The target is a bacterial protein of the nuclear transport factor 2 family. Its site spans parts of helices, a strand and neighbouring loops, and mixes hydrophobic side chains with acidic and other polar groups.

Target sequence: MTKVAENAAIEVMENHIDALNNLDEERLIKTLHFPHYRLAGTRLTCWHTSERYLADFRERAGDRWASSRWNKLDVQRSSNEKVHLLVEVIRLDNYDKVITSFESLWVITQQEQKWAALFRSSFAES

Starting nanobody sequence: QVQLQESGGGLVQAGGSLRLSCTASGRTDSLKAMGWFRQAPGKEREFVATVNLILGRTDYADSVKGRFTISRDNAKNTVYLQMNSLKPEDTAVYYCAASERPRSLAKGDEAYWGQGTQVTVSS

Predicted complex (target, then binder):
Amino acid sequence: MTKVAENAAIEVMENHIDALNNLDEERLIKTLHFPHYRLAGTRLTCWHTSERYLADFRERAGDRWASSRWNKLDVQRSSNEKVHLLVEVIRLDNYDKVITSFESLWVITQQEQKWAALFRSSFAES
Amino acid sequence: QVQLQESGGGLVQAGGSLRLSCTASGRTDSLKAMGWFRQAPGKEREFVATVNLILGRTDYADSVKGRFTISRDNAKNTVYLQMNSLKPEDTAVYYCAASERPRSLAKGDEAYWGQGTQVTVSS
């Protein structure tokens, strides 16, 4: 039974969304492994360092995004050191109106005693 | 434990310009937004402009859009309010505000406030 791993992965996701919504950059990068990978459509992005991840994160200044929510966090498969989460993301603007929602697969792994997200495959356009 | 110091206020003719500055000191690493409010005699304090210190996003009151510009110098923990095409209605004490909450400046109980700087626009 991999319940400890599944609970750790869910905690990573909860910490991630909280850090994101509070723009807490230090806590945000602690929820990620580096290199970190995102597949959006068929475009793969790899952030080799947290500094590069945060540089791209800050380039969102021109969009309407204000917060995100996990509408679904379903464990799809797990081992003692790897959890696949099927996720539905809702992106909201400053007026709490939905901008978009999409599904994503997140892969959370334990590496060197740290649970964090290694990879995500998103059905977001960008 | 965050202190805000405004400068740049003064007397100016209608149609003129002023630039206000606000420097934050103390524990500034948790600040997520800074902005400007103003209070005219006999009126409630009102929002003027804000900037998100992480994303760079700005917002303005309708009454100042197109005339005022907020900007920042992250290296100096300073924000600026460039005020152009000033009108007598812009006469007020201008307050710098800062918040640890990124989505709005606080409802007063979590905002840090400067002492204010007087701006007077004569006709």

The structures and binding effects here are all model predictions, and experiments might show otherwise.

At the start, binder residues K32 in CDR1, I54 and L55 in CDR2, and P102 in CDR3 gather around target L23. Binder R57 hydrogen-bonds to the backbone of target D63 and W65, while binder R103 hydrogen-bonds to target S67 and forms a salt bridge with target D96.

The predicted affinity conferred by K32L and I54W trails that of the starting design. Both original side chains rest on target L23, with I54 also meeting target E25, and the mutant cannot be placed reliably. Tryptophan may be too bulky here, though its effect cannot be separated from that of losing the lysine.

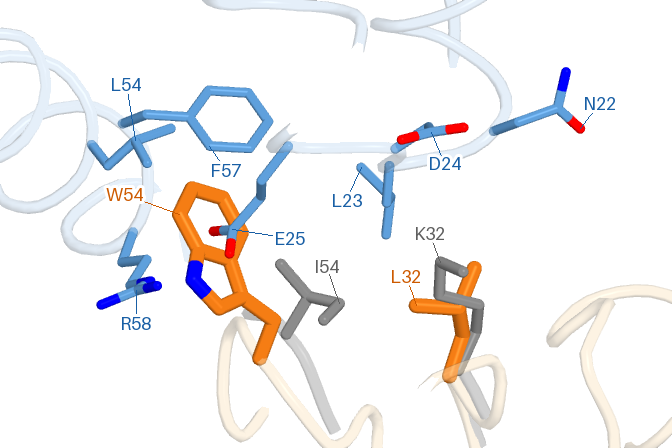
I54W and K32L are laid onto the earlier pose near target L23 and E25, with old side chains gray, new ones orange and target residues blue. The close-ups each come from a single predicted structure, whose polar contacts are dashed; the description keeps to bonds found in a majority of the models.

For L55Q with R57K, the predicted call is greatly enhanced binding, and both are carried forward. Binder position 55 trades nonpolar contact with target L23, A61 and W65 for packing against target F57 and a hydrogen bond to its backbone. Binder K57 replaces arginine's backbone bonds with a salt bridge to target D63. Binder N52, I54 and D59 also gain contacts with target L23, F57 and N94, respectively, so the pair may seat the whole of CDR2 better.

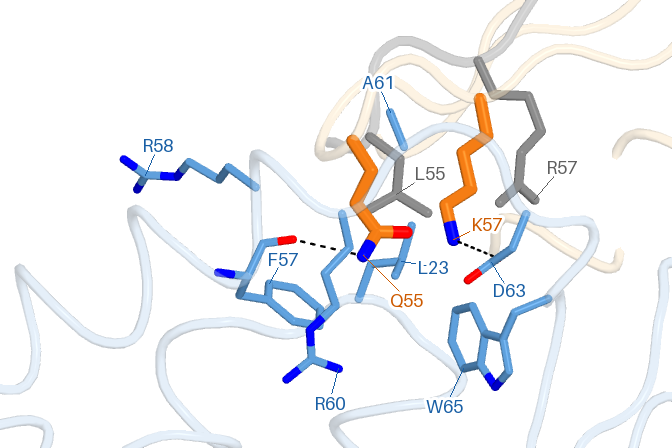
L55Q and R57K appear with target L23, F57, D63 and W65.

The way I see it, N52L, P102W and R103I together are a large predicted loss for binding. Binder N52 and P102 normally touch target L23, and isoleucine cannot reproduce R103's bonds to target S67 and D96. No dependable pose emerges to show which change matters most.

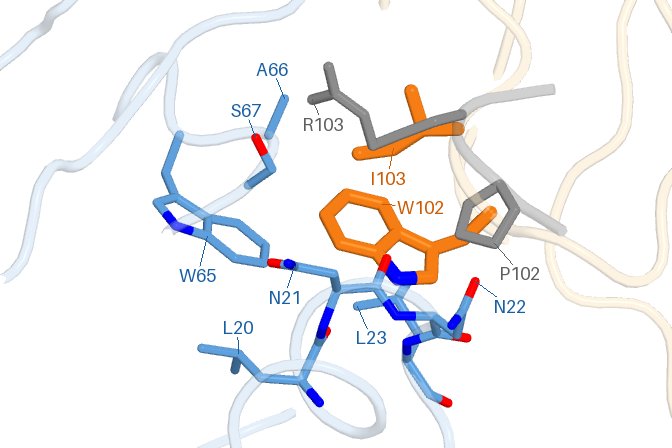
R103I and P102W are overlaid on the earlier pose beside target N22, L23 and S67.

The modelled affinity with K32M and R103H falls far below that of the best design so far. The binding geometry becomes uncertain. Methionine removes a charge beside target L23, and histidine, shorter than arginine and mostly neutral, probably cannot maintain the salt bridge to target D96.

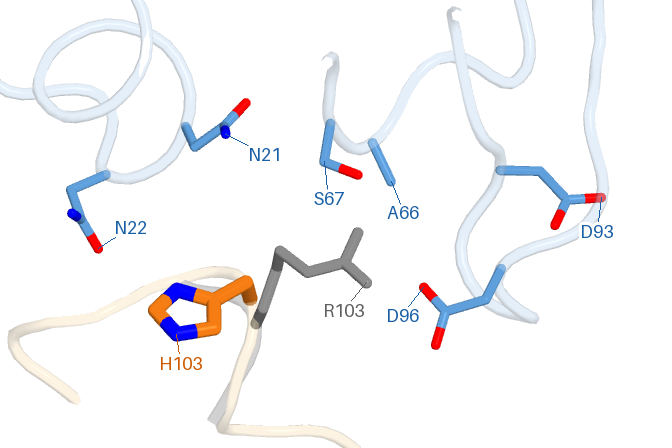
R103H is laid onto the earlier pose near target S67 and D96.

On D59M with A106L, the prediction is sharply reduced binding. Methionine replaces a hydrogen bond to target N94 with packing, and leucine just grazes N94, where alanine has no steady contact. The binder shifts, losing its N52 contact with target L23 and its R103 salt bridge to target D96, which may account for the drop.

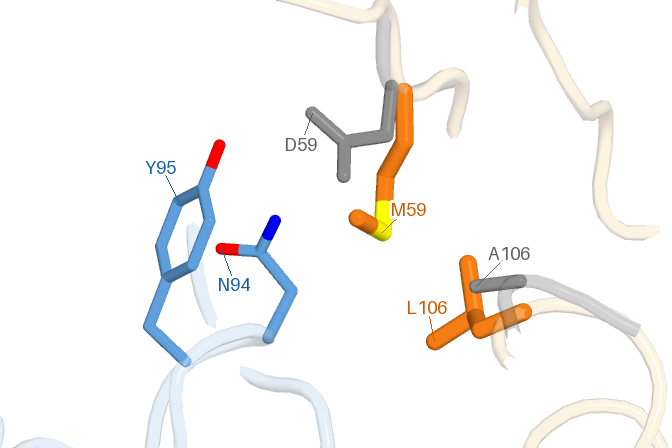
D59M and A106L are shown with target N94 and Y95.

I read K32H, R101E and R103W as a heavy loss for predicted binding. The original residues meet target L23, N22 and the S67/D96 pair, respectively, and the mutant has no trustworthy placement. Removing both arginines and adding an acid plausibly suits the neighbourhood of target D96 poorly.

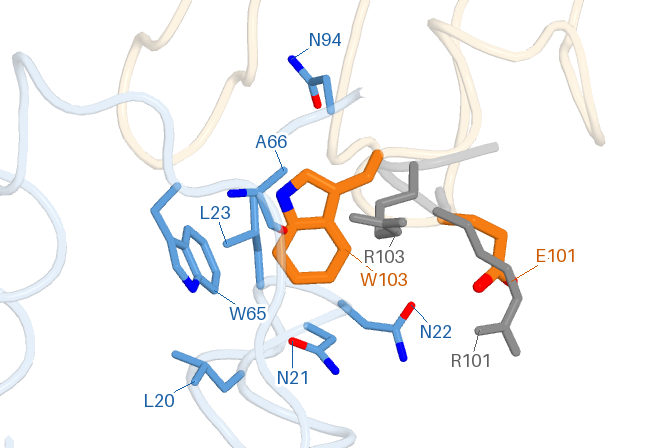
R103W and R101E are superimposed on the earlier pose near target N22, W65 and N94.

The expected affinity conferred by N52F, P102L and R103D trails the best design so far by a wide margin. The mutant enlarges side chains that touch target L23 and reverses the charge facing target D96. Crowding and repulsion are reasonable guesses, but there is no reliable pose to check them against.

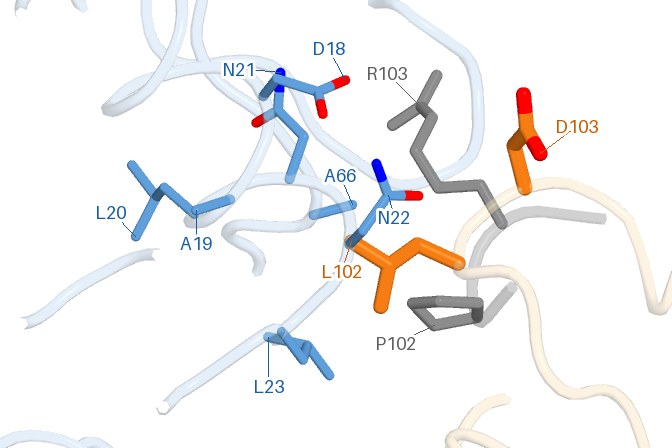
P102L and R103D are laid onto the earlier pose by target N21, N22 and L23.

For D59T, R101D and P102K, the computed call is much weaker binding. These changes replace the hydrogen-bond partners of target N94 and N22, along with the proline lying against target N22 and L23. The pose is unresolved, and losing proline's rigidity may contribute by loosening CDR3.

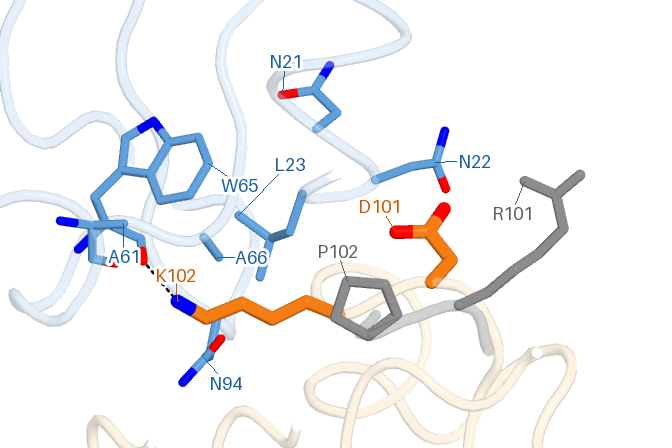
P102K and R101D appear with target N21, N22 and L23.

As I see it, A106L, D109E and A111L are a predicted gain for binding, and all three are kept. Unlike alanine, binder L106 packs against target N94, while positions 109 and 111 have no steady target contact before or after. Binder K57 gains a hydrogen bond to the backbone of target W65, and binder R103 stops packing against target S67. Leucine's reach may help, but A106L fares badly alongside D59M above, so any benefit seems to depend on its company.

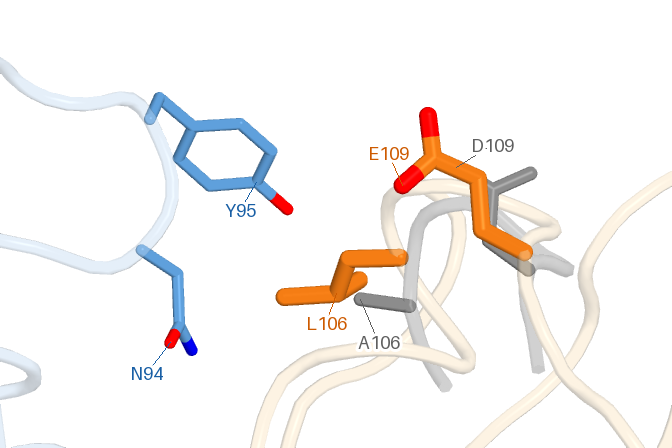
A106L and D109E are shown with target N94 and Y95.

The predicted affinity with D59M and L105I about equals that of the best design so far, and neither is adopted. Binder D59, by now hydrogen-bonded to target N94 and Y95, gives way to a methionine that lies against both. Position 105 makes no steady contact either way, while binder Q55 gains contacts with target R60 and A61. The new interactions may roughly repay the lost bonds.

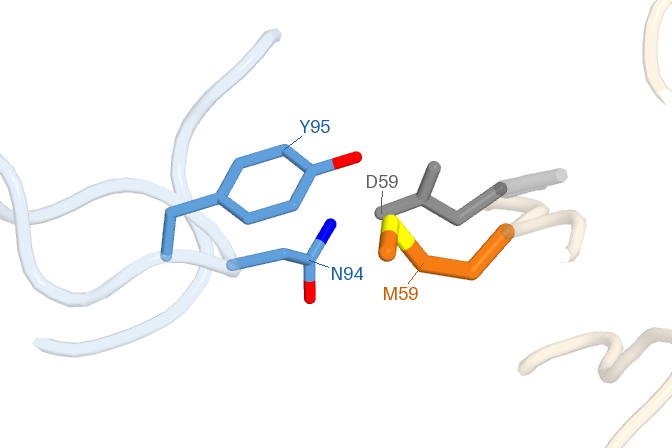
D59M is drawn beside target N94 and Y95.

With A33D, D59M and R101K, the predicted call is reduced binding. Methionine makes the same trade as in the preceding mutant, which casts suspicion on the other changes. Lysine loses R101's hydrogen bond to target N22, and binder N52 leaves target L23. Position 33 has no steady target contact, though a new charge there could disturb the binder's own loops.

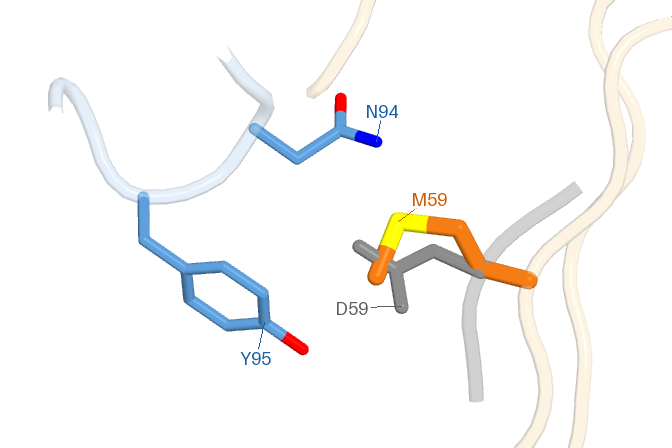
D59M appears with target N94 and Y95.

To my eye, K57I, R101Y and L106N are a large loss for modelled binding. Isoleucine rests on target G62 and W65, but its side chain cannot donate lysine's hydrogen bond to the W65 backbone. Binder Y101 and N106 only brush target N22 and N94, which their predecessors engage. The pose moves and binder D59 loses its bond to target Y95, suggesting that several anchors weaken together.

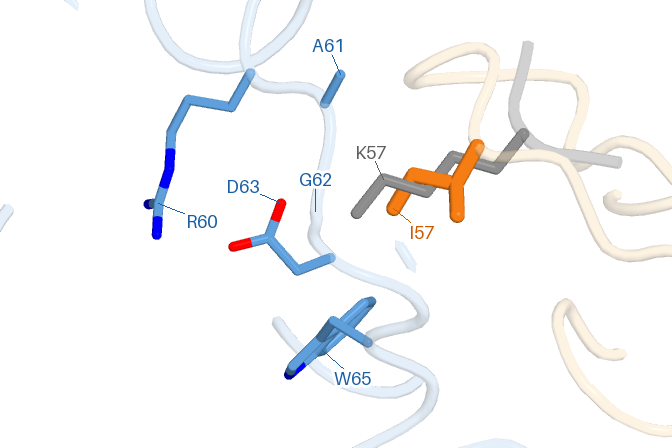
K57I is shown among target G62, D63 and W65.

The computed affinity conferred by D59L, S104G and L105I exceeds that of the best design so far, and all three go forward. Binder L59 packs against target N94 in place of aspartate's hydrogen bonds to N94 and Y95. Positions 104 and 105 still lack steady target contacts, but binder K107 gains a salt bridge to target D96. Glycine may let CDR3 adjust to make that bridge, although no mutant isolates it.

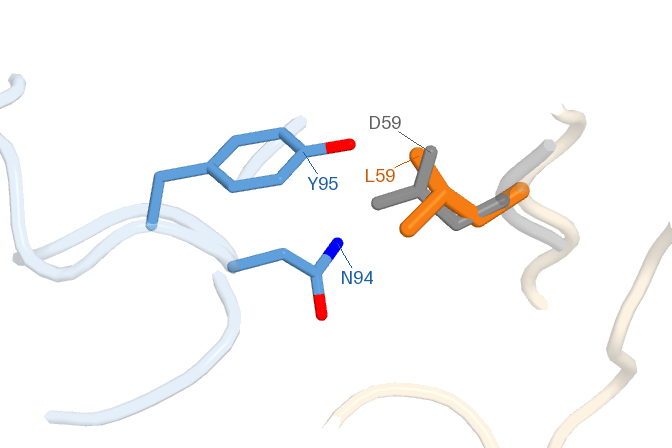
D59L is drawn with target N94 and Y95.

For Q55L, K57R and E100D, the prediction is weaker binding. Leucine touches target L23, R58 and W65 but forfeits glutamine's bond to the backbone of target F57. Arginine keeps the backbone bond to target W65 and adds others to G62 and D63. Binder I54 loses target E25, and position 100 remains without steady contact. The added contacts apparently do not make up for those lost.

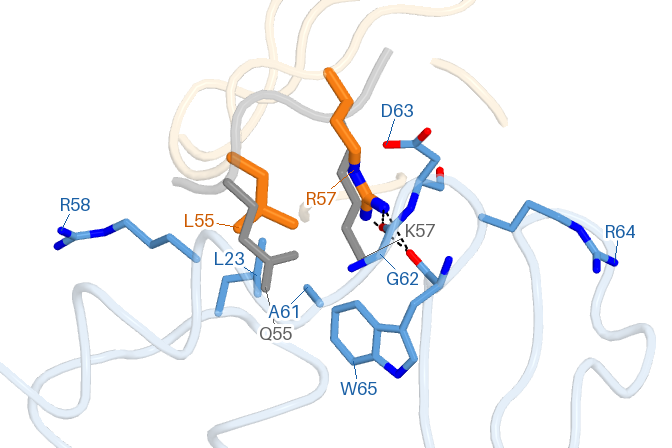
K57R and Q55L appear with target L23, R58, G62, D63 and W65.

My reading is that Q55L, K57R and L106K are a large predicted loss for binding. The bond to the backbone of target F57 disappears again, while arginine bonds to the backbone of target A61 and W65. Binder K106 gives up leucine's packing on target N94 and Y95, and binder R103 loses the contacts it now has with N94. The steeper fall than with E100D suggests that L106 helps secure this loop.

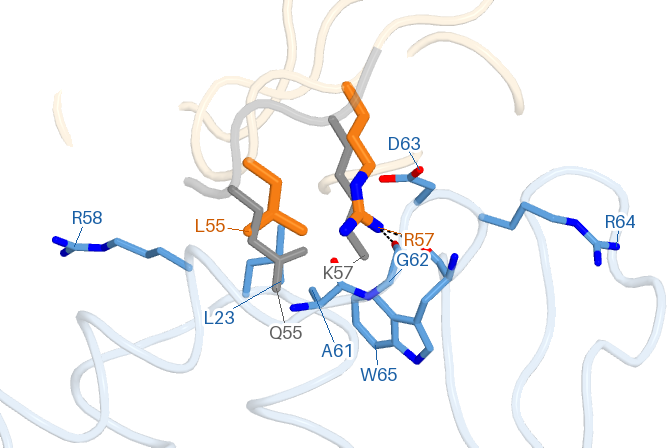
K57R and Q55L are shown with target L23, A61, D63 and W65.

The expected affinity with I54Y, Q55V and R103I lies far below that of the best design so far. Tyrosine adds bulk where isoleucine meets target L23 and E25, valine lacks the amide that suits the backbone of target F57, and I103 has no charge for target D96. With no credible pose, any of these could be responsible.

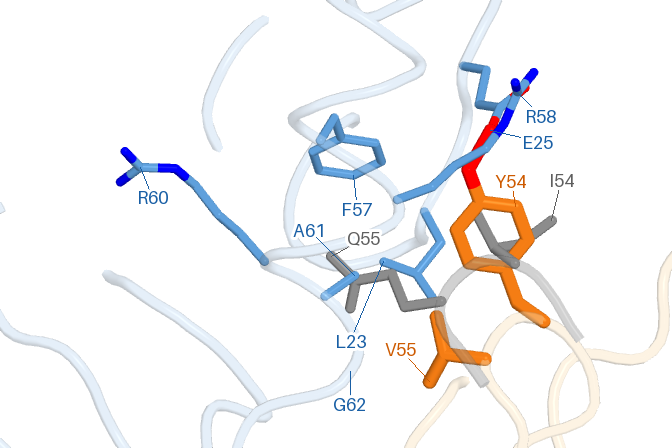
I54Y and Q55V are drawn near target L23, E25, F57 and R58.

On N52R with R103H, the predicted call is greatly reduced binding. Binder N52 only skims target L23, whereas R103 bonds to the backbone of target N94 and pairs with D96. The mutant's placement is uncertain, but histidine probably lacks the reach and charge for that role, and arginine may crowd position 52.

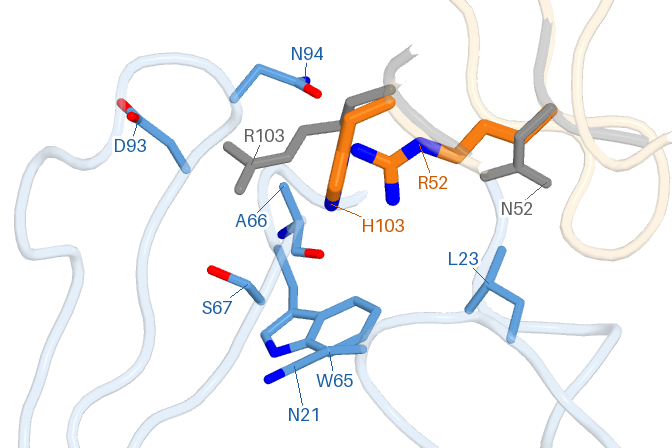
R103H and N52R are laid onto the earlier pose near target L23, S67 and N94.

The best design overall carries L55Q, R57K, D59L, S104G, L105I, A106L, D109E and A111L. It is predicted to bind far better than the start, with a confidently modelled interface.

Final sequence: QVQLQESGGGLVQAGGSLRLSCTASGRTDSLKAMGWFRQAPGKEREFVATVNLIQGKTLYADSVKGRFTISRDNAKNTVYLQMNSLKPEDTAVYYCAASERPRGILKGEELYWGQGTQVTVSS

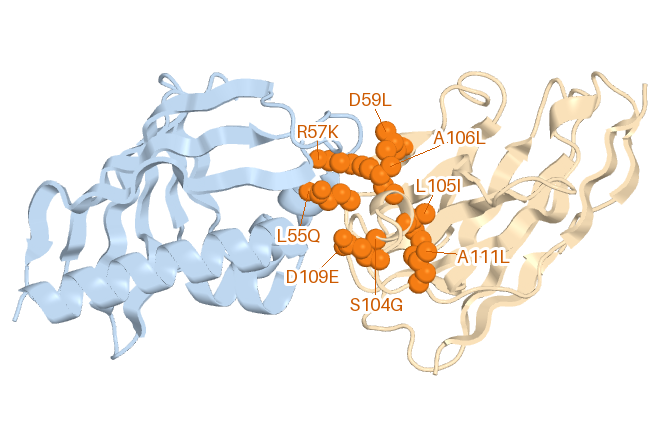
The whole final complex shows the target in pale blue, the binder in pale orange and side chains that differ from the start as orange spheres.

The predictions favor a binder that covers target L23 with modest nonpolar side chains, I54 and P102, and places hydrogen-bond donors nearby: Q55 for the backbone of target F57, K57 for the backbone of target W65, and R101 for target N22. At the target loop from N94 to D96, they favor leucines at binder positions 59 and 106 for packing, and the long, positive side chains of R103 and K107 for the aspartate. Position 59 also tolerates methionine in one setting. Changes without steady target contacts, at 104, 105, 109 and 111, accompany predicted gains, but their roles are unresolved.

The predictions argue against replacing binder R103, since every mutant that does so loses a reliable pose. They also disfavor replacing K32, R101 or P102, enlarging N52, putting aromatics at 54 or polar residues at 106, and restoring L55 with R57. Because every mutant combines changes, these preferences are firmer for the combinations than for any single residue.